# Reading a nanobody interface on a winged helix domain

The target is a winged helix-turn-helix domain-containing protein from Candidatus Firestonebacteria, possibly one domain of it: MIQEFLSSPGKIWTYLREHGESSVYKMKKDLSMTDSMLYIGIGWLAKEGKLDIRRDDGSLKVRLIQ

The starting binder is a nanobody, numbered sequentially rather than by an antibody scheme: DVQLVESGGGLVQAGGSLRLSCAASGFTFSNYIMYWGRQAPGKGREWVSGISQNGSDTAYASSVKGRFTISRDNAKNTLYLQMNNLKPEDTALYYCVKLDLDDDPVTGRVYFIFYWGQGTQVTVSS

Folding the sequences together gives this model.
Amino acid sequence: MIQEFLSSPGKIWTYLREHGESSVYKMKKDLSMTDSMLYIGIGWLAKEGKLDIRRDDGSLKVRLIQ
Amino acid sequence: DVQLVESGGGLVQAGGSLRLSCAASGFTFSNYIMYWGRQAPGKGREWVSGISQNGSDTAYASSVKGRFTISRDNAKNTLYLQMNNLKPEDTALYYCVKLDLDDDPVTGRVYFIFYWGQGTQVTVSS
Repeated sequence: MIQEFLSSPGKIWTYLREHGESSVYKMKKDLSMTDSMLYIGIGWLAKEGKLDIRRDDGSLKVRLIQ
Repeated sequence: DVQLVESGGGLVQAGGSLRLSCAASGFTFSNYIMYWGRQAPGKGREWVSGISQNGSDTAYASSVKGRFTISRDNAKNTLYLQMNNLKPEDTALYYCVKLDLDDDPVTGRVYFIFYWGQGTQVTVSS
């Protein structure tokens, strides 16, 4: 379970639960994360099978899998 | 072809230290986020630590934070894991892992692809 992490994976999961599908750009701004920290966390969650990720208009969009 | 070759594992007493290395080839190492993962006997693979392309950002599993340090030397195409204050529960096969993204232009979906090395065994005796 990723909930035990106190770093970017937990913050990203909570953000997406509250805001729905979001661009990486918007998440970076709202969470005040560096690009690299955000991508480390997204990769971490994706390994757990919790994210659906697509490229839209040149940017990544991320959402939780229901 | 992507190759990830881990080394530096071994048998160590609890409280001891080990430094793992991963030699990477077949890709531009500095362009990729890298991870260490591990698999304890009879268990699934779990993340240990991750590091950004230039090494400036890192993440750790709570079970190893404060004891393990991930680093990289992009000039040598090498990923490192310094493991201090080792515990018997750290016993596992440790893997160097490369993250890649694979866009499907037909569906627009993006898949995260993880390339795992062969692993290096770490055994911590009590």

The site combines a helical face, from target S36 to E48, with a strand patch comprising target D52 to R55 and L60. The binder's CDR1, CDR2 and framework meet the helical face, while CDR3 spans both regions. Every structure and outcome here is computed, not measured. Each step modifies the current lead, the best design so far, and is judged against it. Substitutions always belong to the binder.

## CDR3 and its neighbours

Step 1. Binder L101 has no lasting contact with the target. What does L101F do?

Prediction: it is harmless, and the starting design remains the lead. The ring finds no steady partner either, which may explain the tie. Binder V110 loses its packing against target R55.

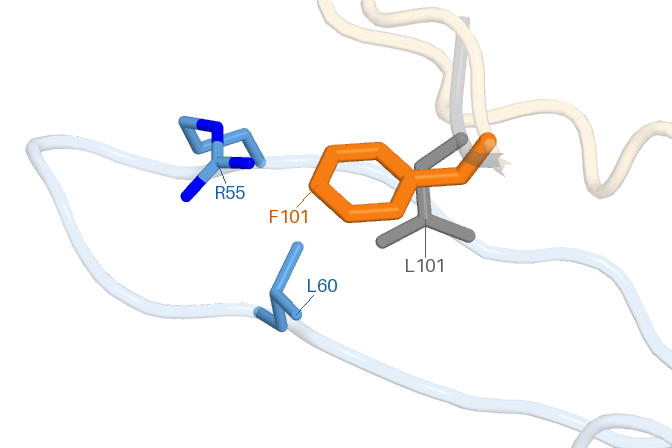
L101F near target R55 and L60, with the old side chain gray, the new one orange and the target's residues blue. The close-ups each come from a single predicted structure, whose polar contacts are dashed; the discussion ignores those that don't recur across predictions.

Step 2. Binder Q53 and S56 graze target S36, and F114 rests against target G43 and K47. How does Q53D+S56G+F114H fare?

Prediction: it ranks about level and is not kept. Binder D53 and G56 make no steady contact, and H114 retains only target K47. Binder L99 now meets target G43, perhaps compensating.

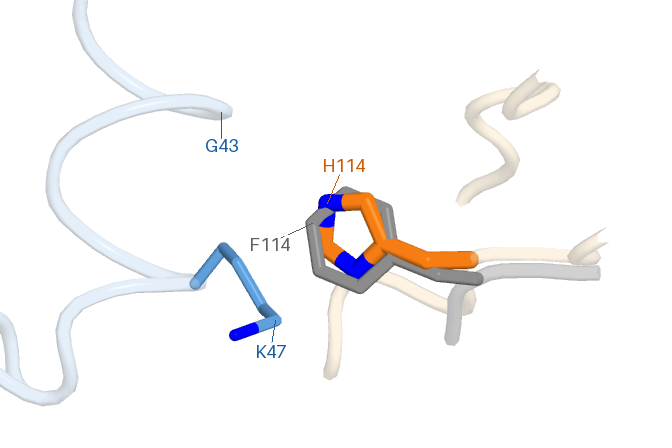
F114H beside target G43 and K47.

Step 3. Binder S52 brushes target S36 and I40, and L101 is unengaged. V110 lies across target I53, R54, R55 and L60, with a backbone hydrogen bond to I53. What follows from S52G+L101Y+V110P?

Prediction: the effect is positive, and this becomes the lead. Binder Y101 hydrogen-bonds to target R55 and leans on L60, while G52 keeps its light contacts. P110, lacking an amide hydrogen, preserves the packing without the backbone bond. Binder G108 also loses its backbone bond to target R55, and F112 leaves target G43. New contacts and a stiffer loop may outweigh these losses, but no substitution can claim the gain alone.

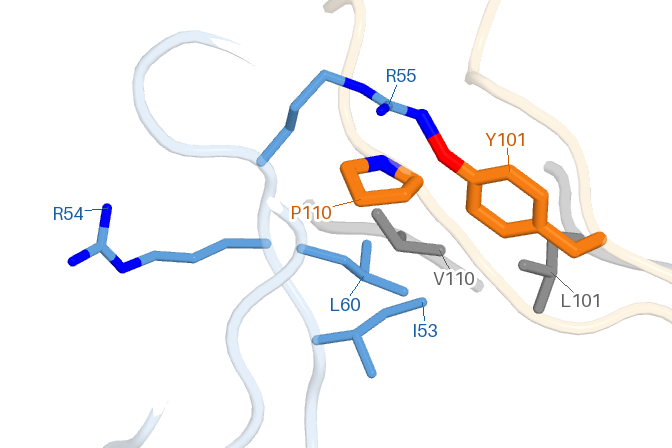
V110P and L101Y against target I53, R54, R55 and L60.

## CDR2 and the helical face

Step 4. Binder G52 sits lightly against target S36 and I40, while S30 and D102 have no regular partners. Where does S30D+G52H+D102R rank?

Prediction: far lower, with no reliable placement on the target. Histidine may crowd the helix, though the accompanying charge changes could also matter.

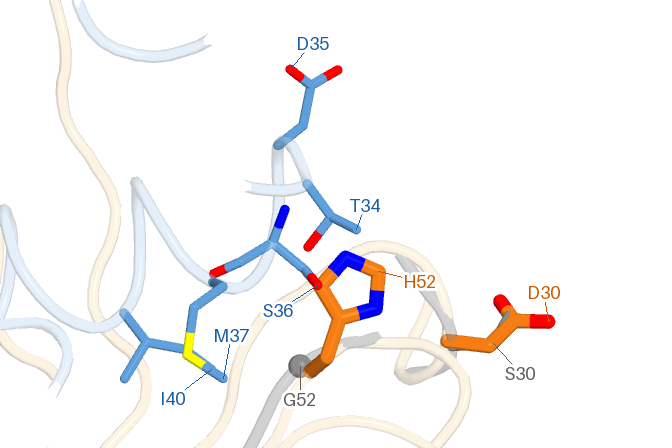
G52H and S30D overlaid on the lead's pose, near target S36, M37 and I40.

Step 5. Binder G52 borders target S36 and I40, and G108 now has no stable contact. What about G52H+G108R?

Prediction: it is strongly harmful, and the binding arrangement becomes uncertain. The substitution shared with step 4 makes histidine the suspect.

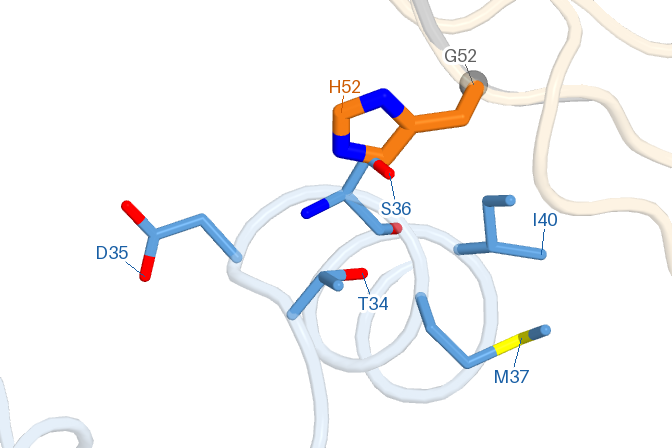
G52H overlaid on the lead's pose, near target S36, M37 and I40.

Step 6. Binder I33 nestles against target Y39 and I40, G52 skims target S36 and I40, and D103 forms a salt bridge with target R55. What is the effect of I33V+G52S+D103E?

Prediction: it is sharply negative, leaving no dependable model of the complex. These conservative changes shorten a hydrophobic contact and lengthen a charged one, but the cause is unresolved.

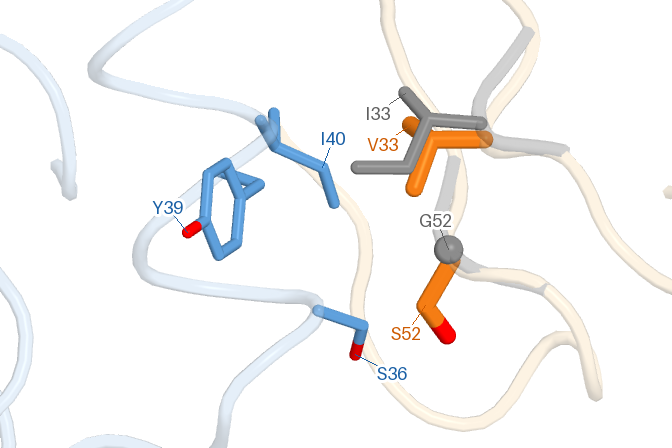
I33V and G52S overlaid on the lead's pose, near target S36, Y39 and I40.

Step 7. Binder A59 contacts target W44, T58 grazes target M37 and I40, and Y111 brushes target I53. How does T58V+A59G+Y111T compare?

Prediction: it underperforms in silico. Binder G59 only skims target L6, V58 only M37, and T111 has no steady partner. Although binder Y35 gains a hydrogen bond to the target Y39 backbone, losing alanine's methyl against the tryptophan plausibly contributes to the decline.

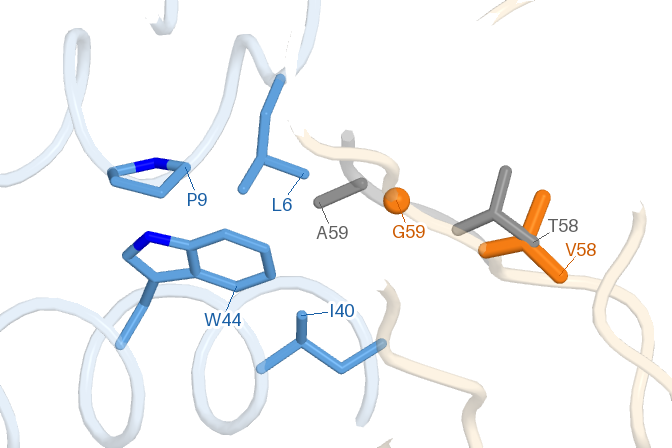
A59G and T58V near target L6, P9, I40 and W44.

Step 8. Binder G52 still lies beside target S36 and I40. What does G52H do alone?

Prediction: it ranks far lower and cannot be placed with confidence. Histidine therefore suffices to produce a drop like those in steps 4 and 5, probably because a ring does not fit this close to the helix.

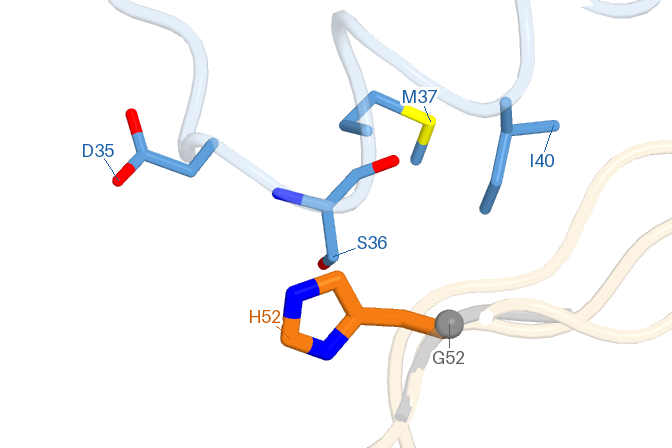
G52H overlaid on the lead's pose, near target D35, S36, M37 and I40.

## Hydrophobic contacts across helix and strands

Step 9. Binder F112 bridges target I42, A46 and I53. L99 lightly meets target Y39 and G43, and Y111 grazes target I53. What happens with L99Q+Y111T+F112K?

Prediction: the variant ranks lower. Binder Q99 hydrogen-bonds to the target Y39 backbone and Y101 gains contact with that residue, but T111 and K112 are disengaged. Binder P110 also loses target R54, R55 and L60. A charged lysine is probably a poor replacement for a ring on this nonpolar patch.

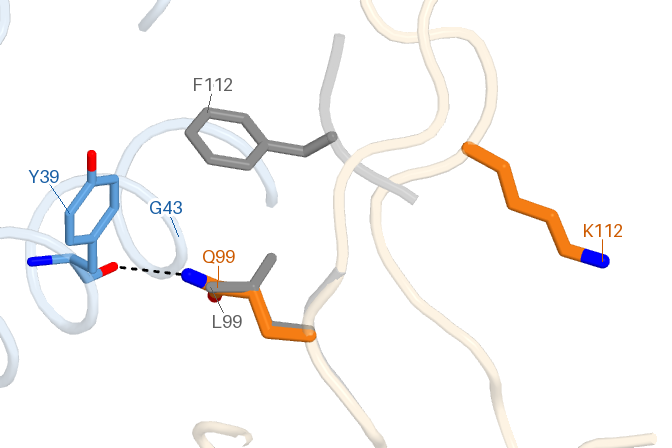
F112K and L99Q near target Y39 and G43, with the old binder overlaid on the new pose.

Step 10. Binder I33 touches target Y39 and I40, whereas G108 has no consistent partner. How does I33V+G108R perform?

Prediction: it is harmful. Binder V33 holds only target I40, and R108 adds no contact. Binder Y35 gains a hydrogen bond to the target Y39 backbone but loses packing with W44, while binder F114 shifts from target G43 to A46. The shorter valine may loosen the fit along the helix.

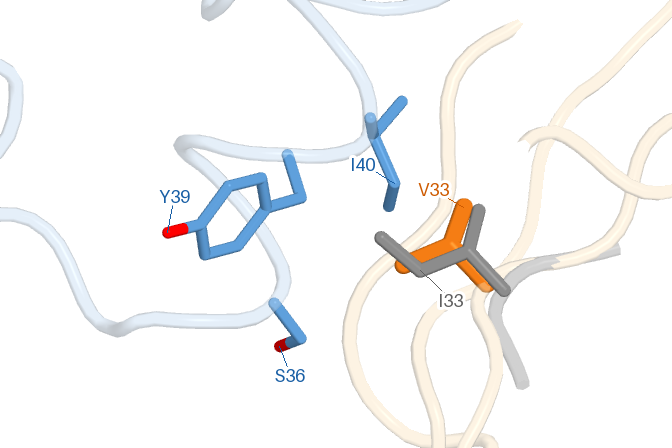
I33V beside target S36, Y39 and I40.

Step 11. Binder Y35 hydrogen-bonds to the backbone of target I40 and W44 and presses against both, plus G43. G52 adjoins target S36 and I40, and P110 covers target I53 to R55 and L60. What comes of Y35L+G52K+P110R?

Prediction: it underperforms badly in silico, with no trustworthy docked structure. Leucine removes the hydroxyl, lysine may crowd the helix, and arginine brings positive charge toward target R54 and R55. Any of these could contribute.

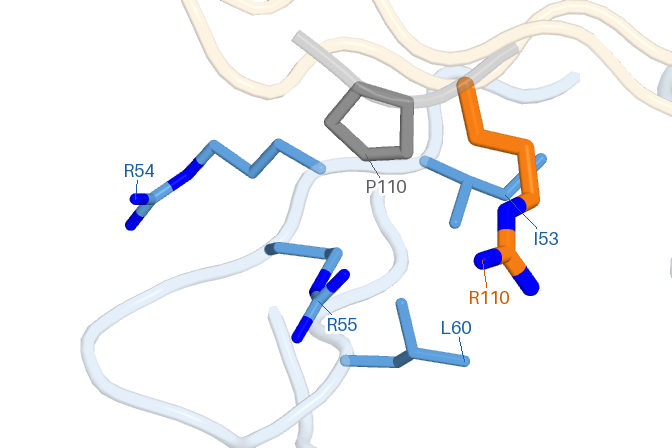
P110R near target I53, R54, R55 and L60.

Step 12. Binder G52 and P110 have those same contacts, and F114 lies against target G43 and K47. Where does G52S+P110V+F114D land?

Prediction: it ranks lower. Binder S52 keeps the light contacts, so serine can fit. V110 and G108 recover their backbone bonds, though V110 packs only against target I53 and R54. Binder D114 forms a salt bridge with target K47, which binder L99 also reaches, but gives up G43. Binder W47 and D57 lose hydrogen bonds to target W44 and S36, respectively. Losing the ring may matter, but the two reversions obscure its share.

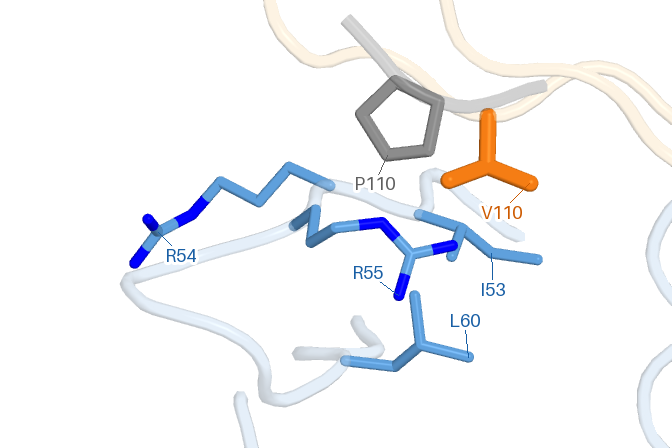
P110V against target I53, R54, R55 and L60.

Step 13. Binder Y101 hydrogen-bonds to target R55 and touches L60. What does removing its hydroxyl with Y101F do?

Prediction: it is helpful, and the variant becomes the lead. Binder F101 settles against target I53 and L60, suggesting that nonpolar packing is worth more here than the hydrogen bond. Phenylalanine made no difference in step 1, so its benefit appears to depend on binder G52, P110 or both.

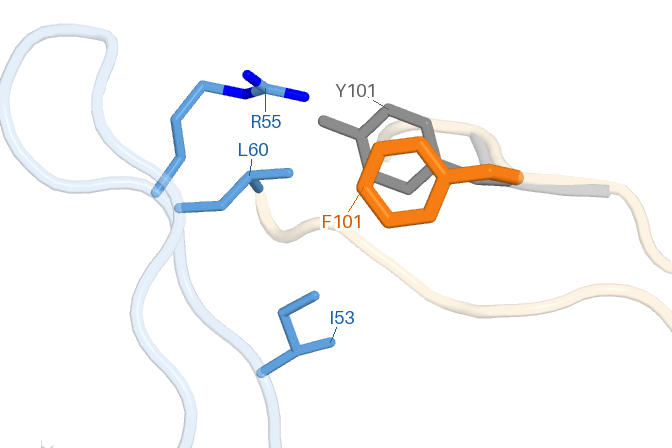
Y101F beside target I53, R55 and L60.

Step 14. Binder Y111 grazes target I53, and F114 rests on target G43 and K47. What about Y111F+F114Y?

Prediction: it outperforms the current lead in silico and replaces it. Binder Y114 keeps the packing and adds hydrogen bonding to the backbone of target G43 and K47. F111 has no steady contact, and binder W116 leaves target K47. The new hydroxyl is the likelier source of the gain, although it is not tested alone.

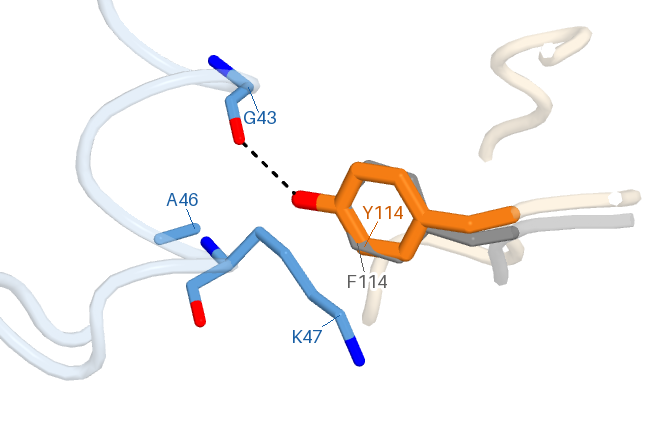
F114Y against target G43, A46 and K47.

## Polar contacts and aromatic anchors

Step 15. Binder Q53 hydrogen-bonds to target S36. D57 bonds to target T34 and S36 and lies against M37, while R109 forms a salt bridge with target D52. What is the effect of Q53G+D57Q+R109G?

Prediction: it is strongly negative, and the binder's position becomes uncertain. Disturbing polar contacts in both regions at once probably costs too much.

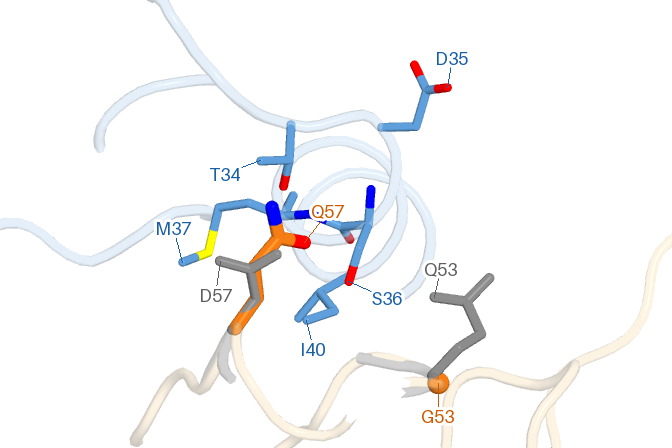
D57Q and Q53G overlaid on the lead's pose, near target T34, S36 and M37.

Step 16. Binder Y35 both packs and hydrogen-bonds at target I40 and W44, as Y114 does at target G43 and K47. F112 spans target Y39, I42, G43, A46 and I53. How does Y35R+F112L+Y114L fare?

Prediction: it ranks far lower, without a credible bound arrangement. Losing these rings together probably strips away much of the packing against the helix.

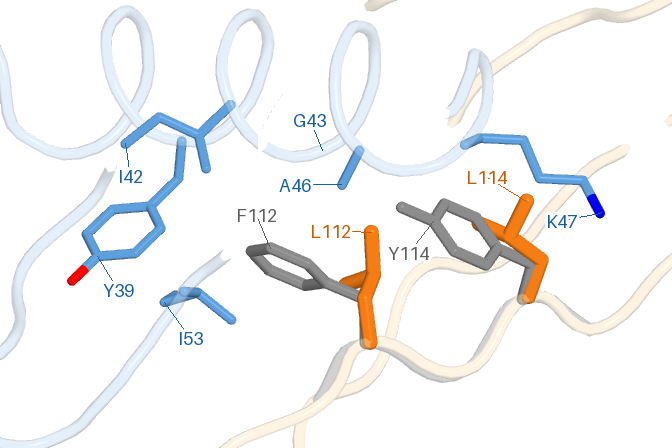
F112L and Y114L overlaid on the lead's pose, near target Y39, I42, G43, A46, K47 and I53.

## What the target asks of a binder

The best design is the lead from step 14, carrying S52G+L101F+V110P+Y111F+F114Y. It ranks far above the start, and its predicted interface is confident.

Its sequence is: DVQLVESGGGLVQAGGSLRLSCAASGFTFSNYIMYWGRQAPGKGREWVSGIGQNGSDTAYASSVKGRFTISRDNAKNTLYLQMNNLKPEDTALYYCVKLDFDDDPVTGRPFFIYYWGQGTQVTVSS

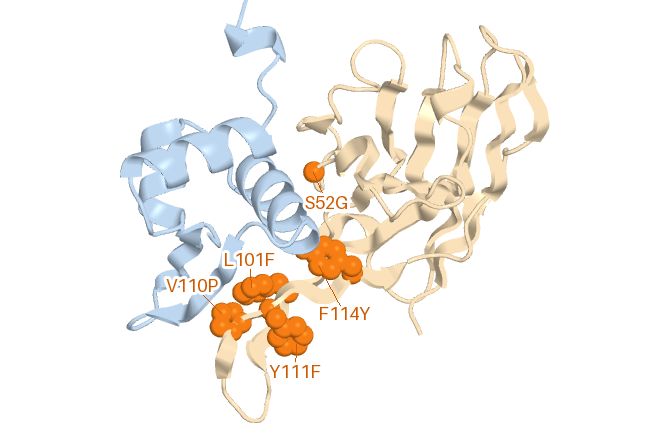
The final complex, with the target pale blue, the binder pale orange and side chains that differ from the start as orange spheres.

Along the helix, the predictions favor aromatic and nonpolar binder residues: I33 against target Y39 and I40, Y35, W47 and A59 around target W44, and F112 between helix and strand. Tyrosine suits binder positions 35 and 114, where it can both pack and hydrogen-bond to the target backbone. At the strand patch, they favor binder F101 alongside P110, covering target I53 and L60.

The favored designs also retain binder Q53 and D57 near target S36, D103 paired with target R55, and R109 paired with target D52, although none is tested alone.

The predictions argue against bulk at binder position 52, most clearly histidine. With less certainty, since those substitutions come in groups, they also disfavor trimming the hydrophobic contacts or replacing the anchoring rings with charged side chains.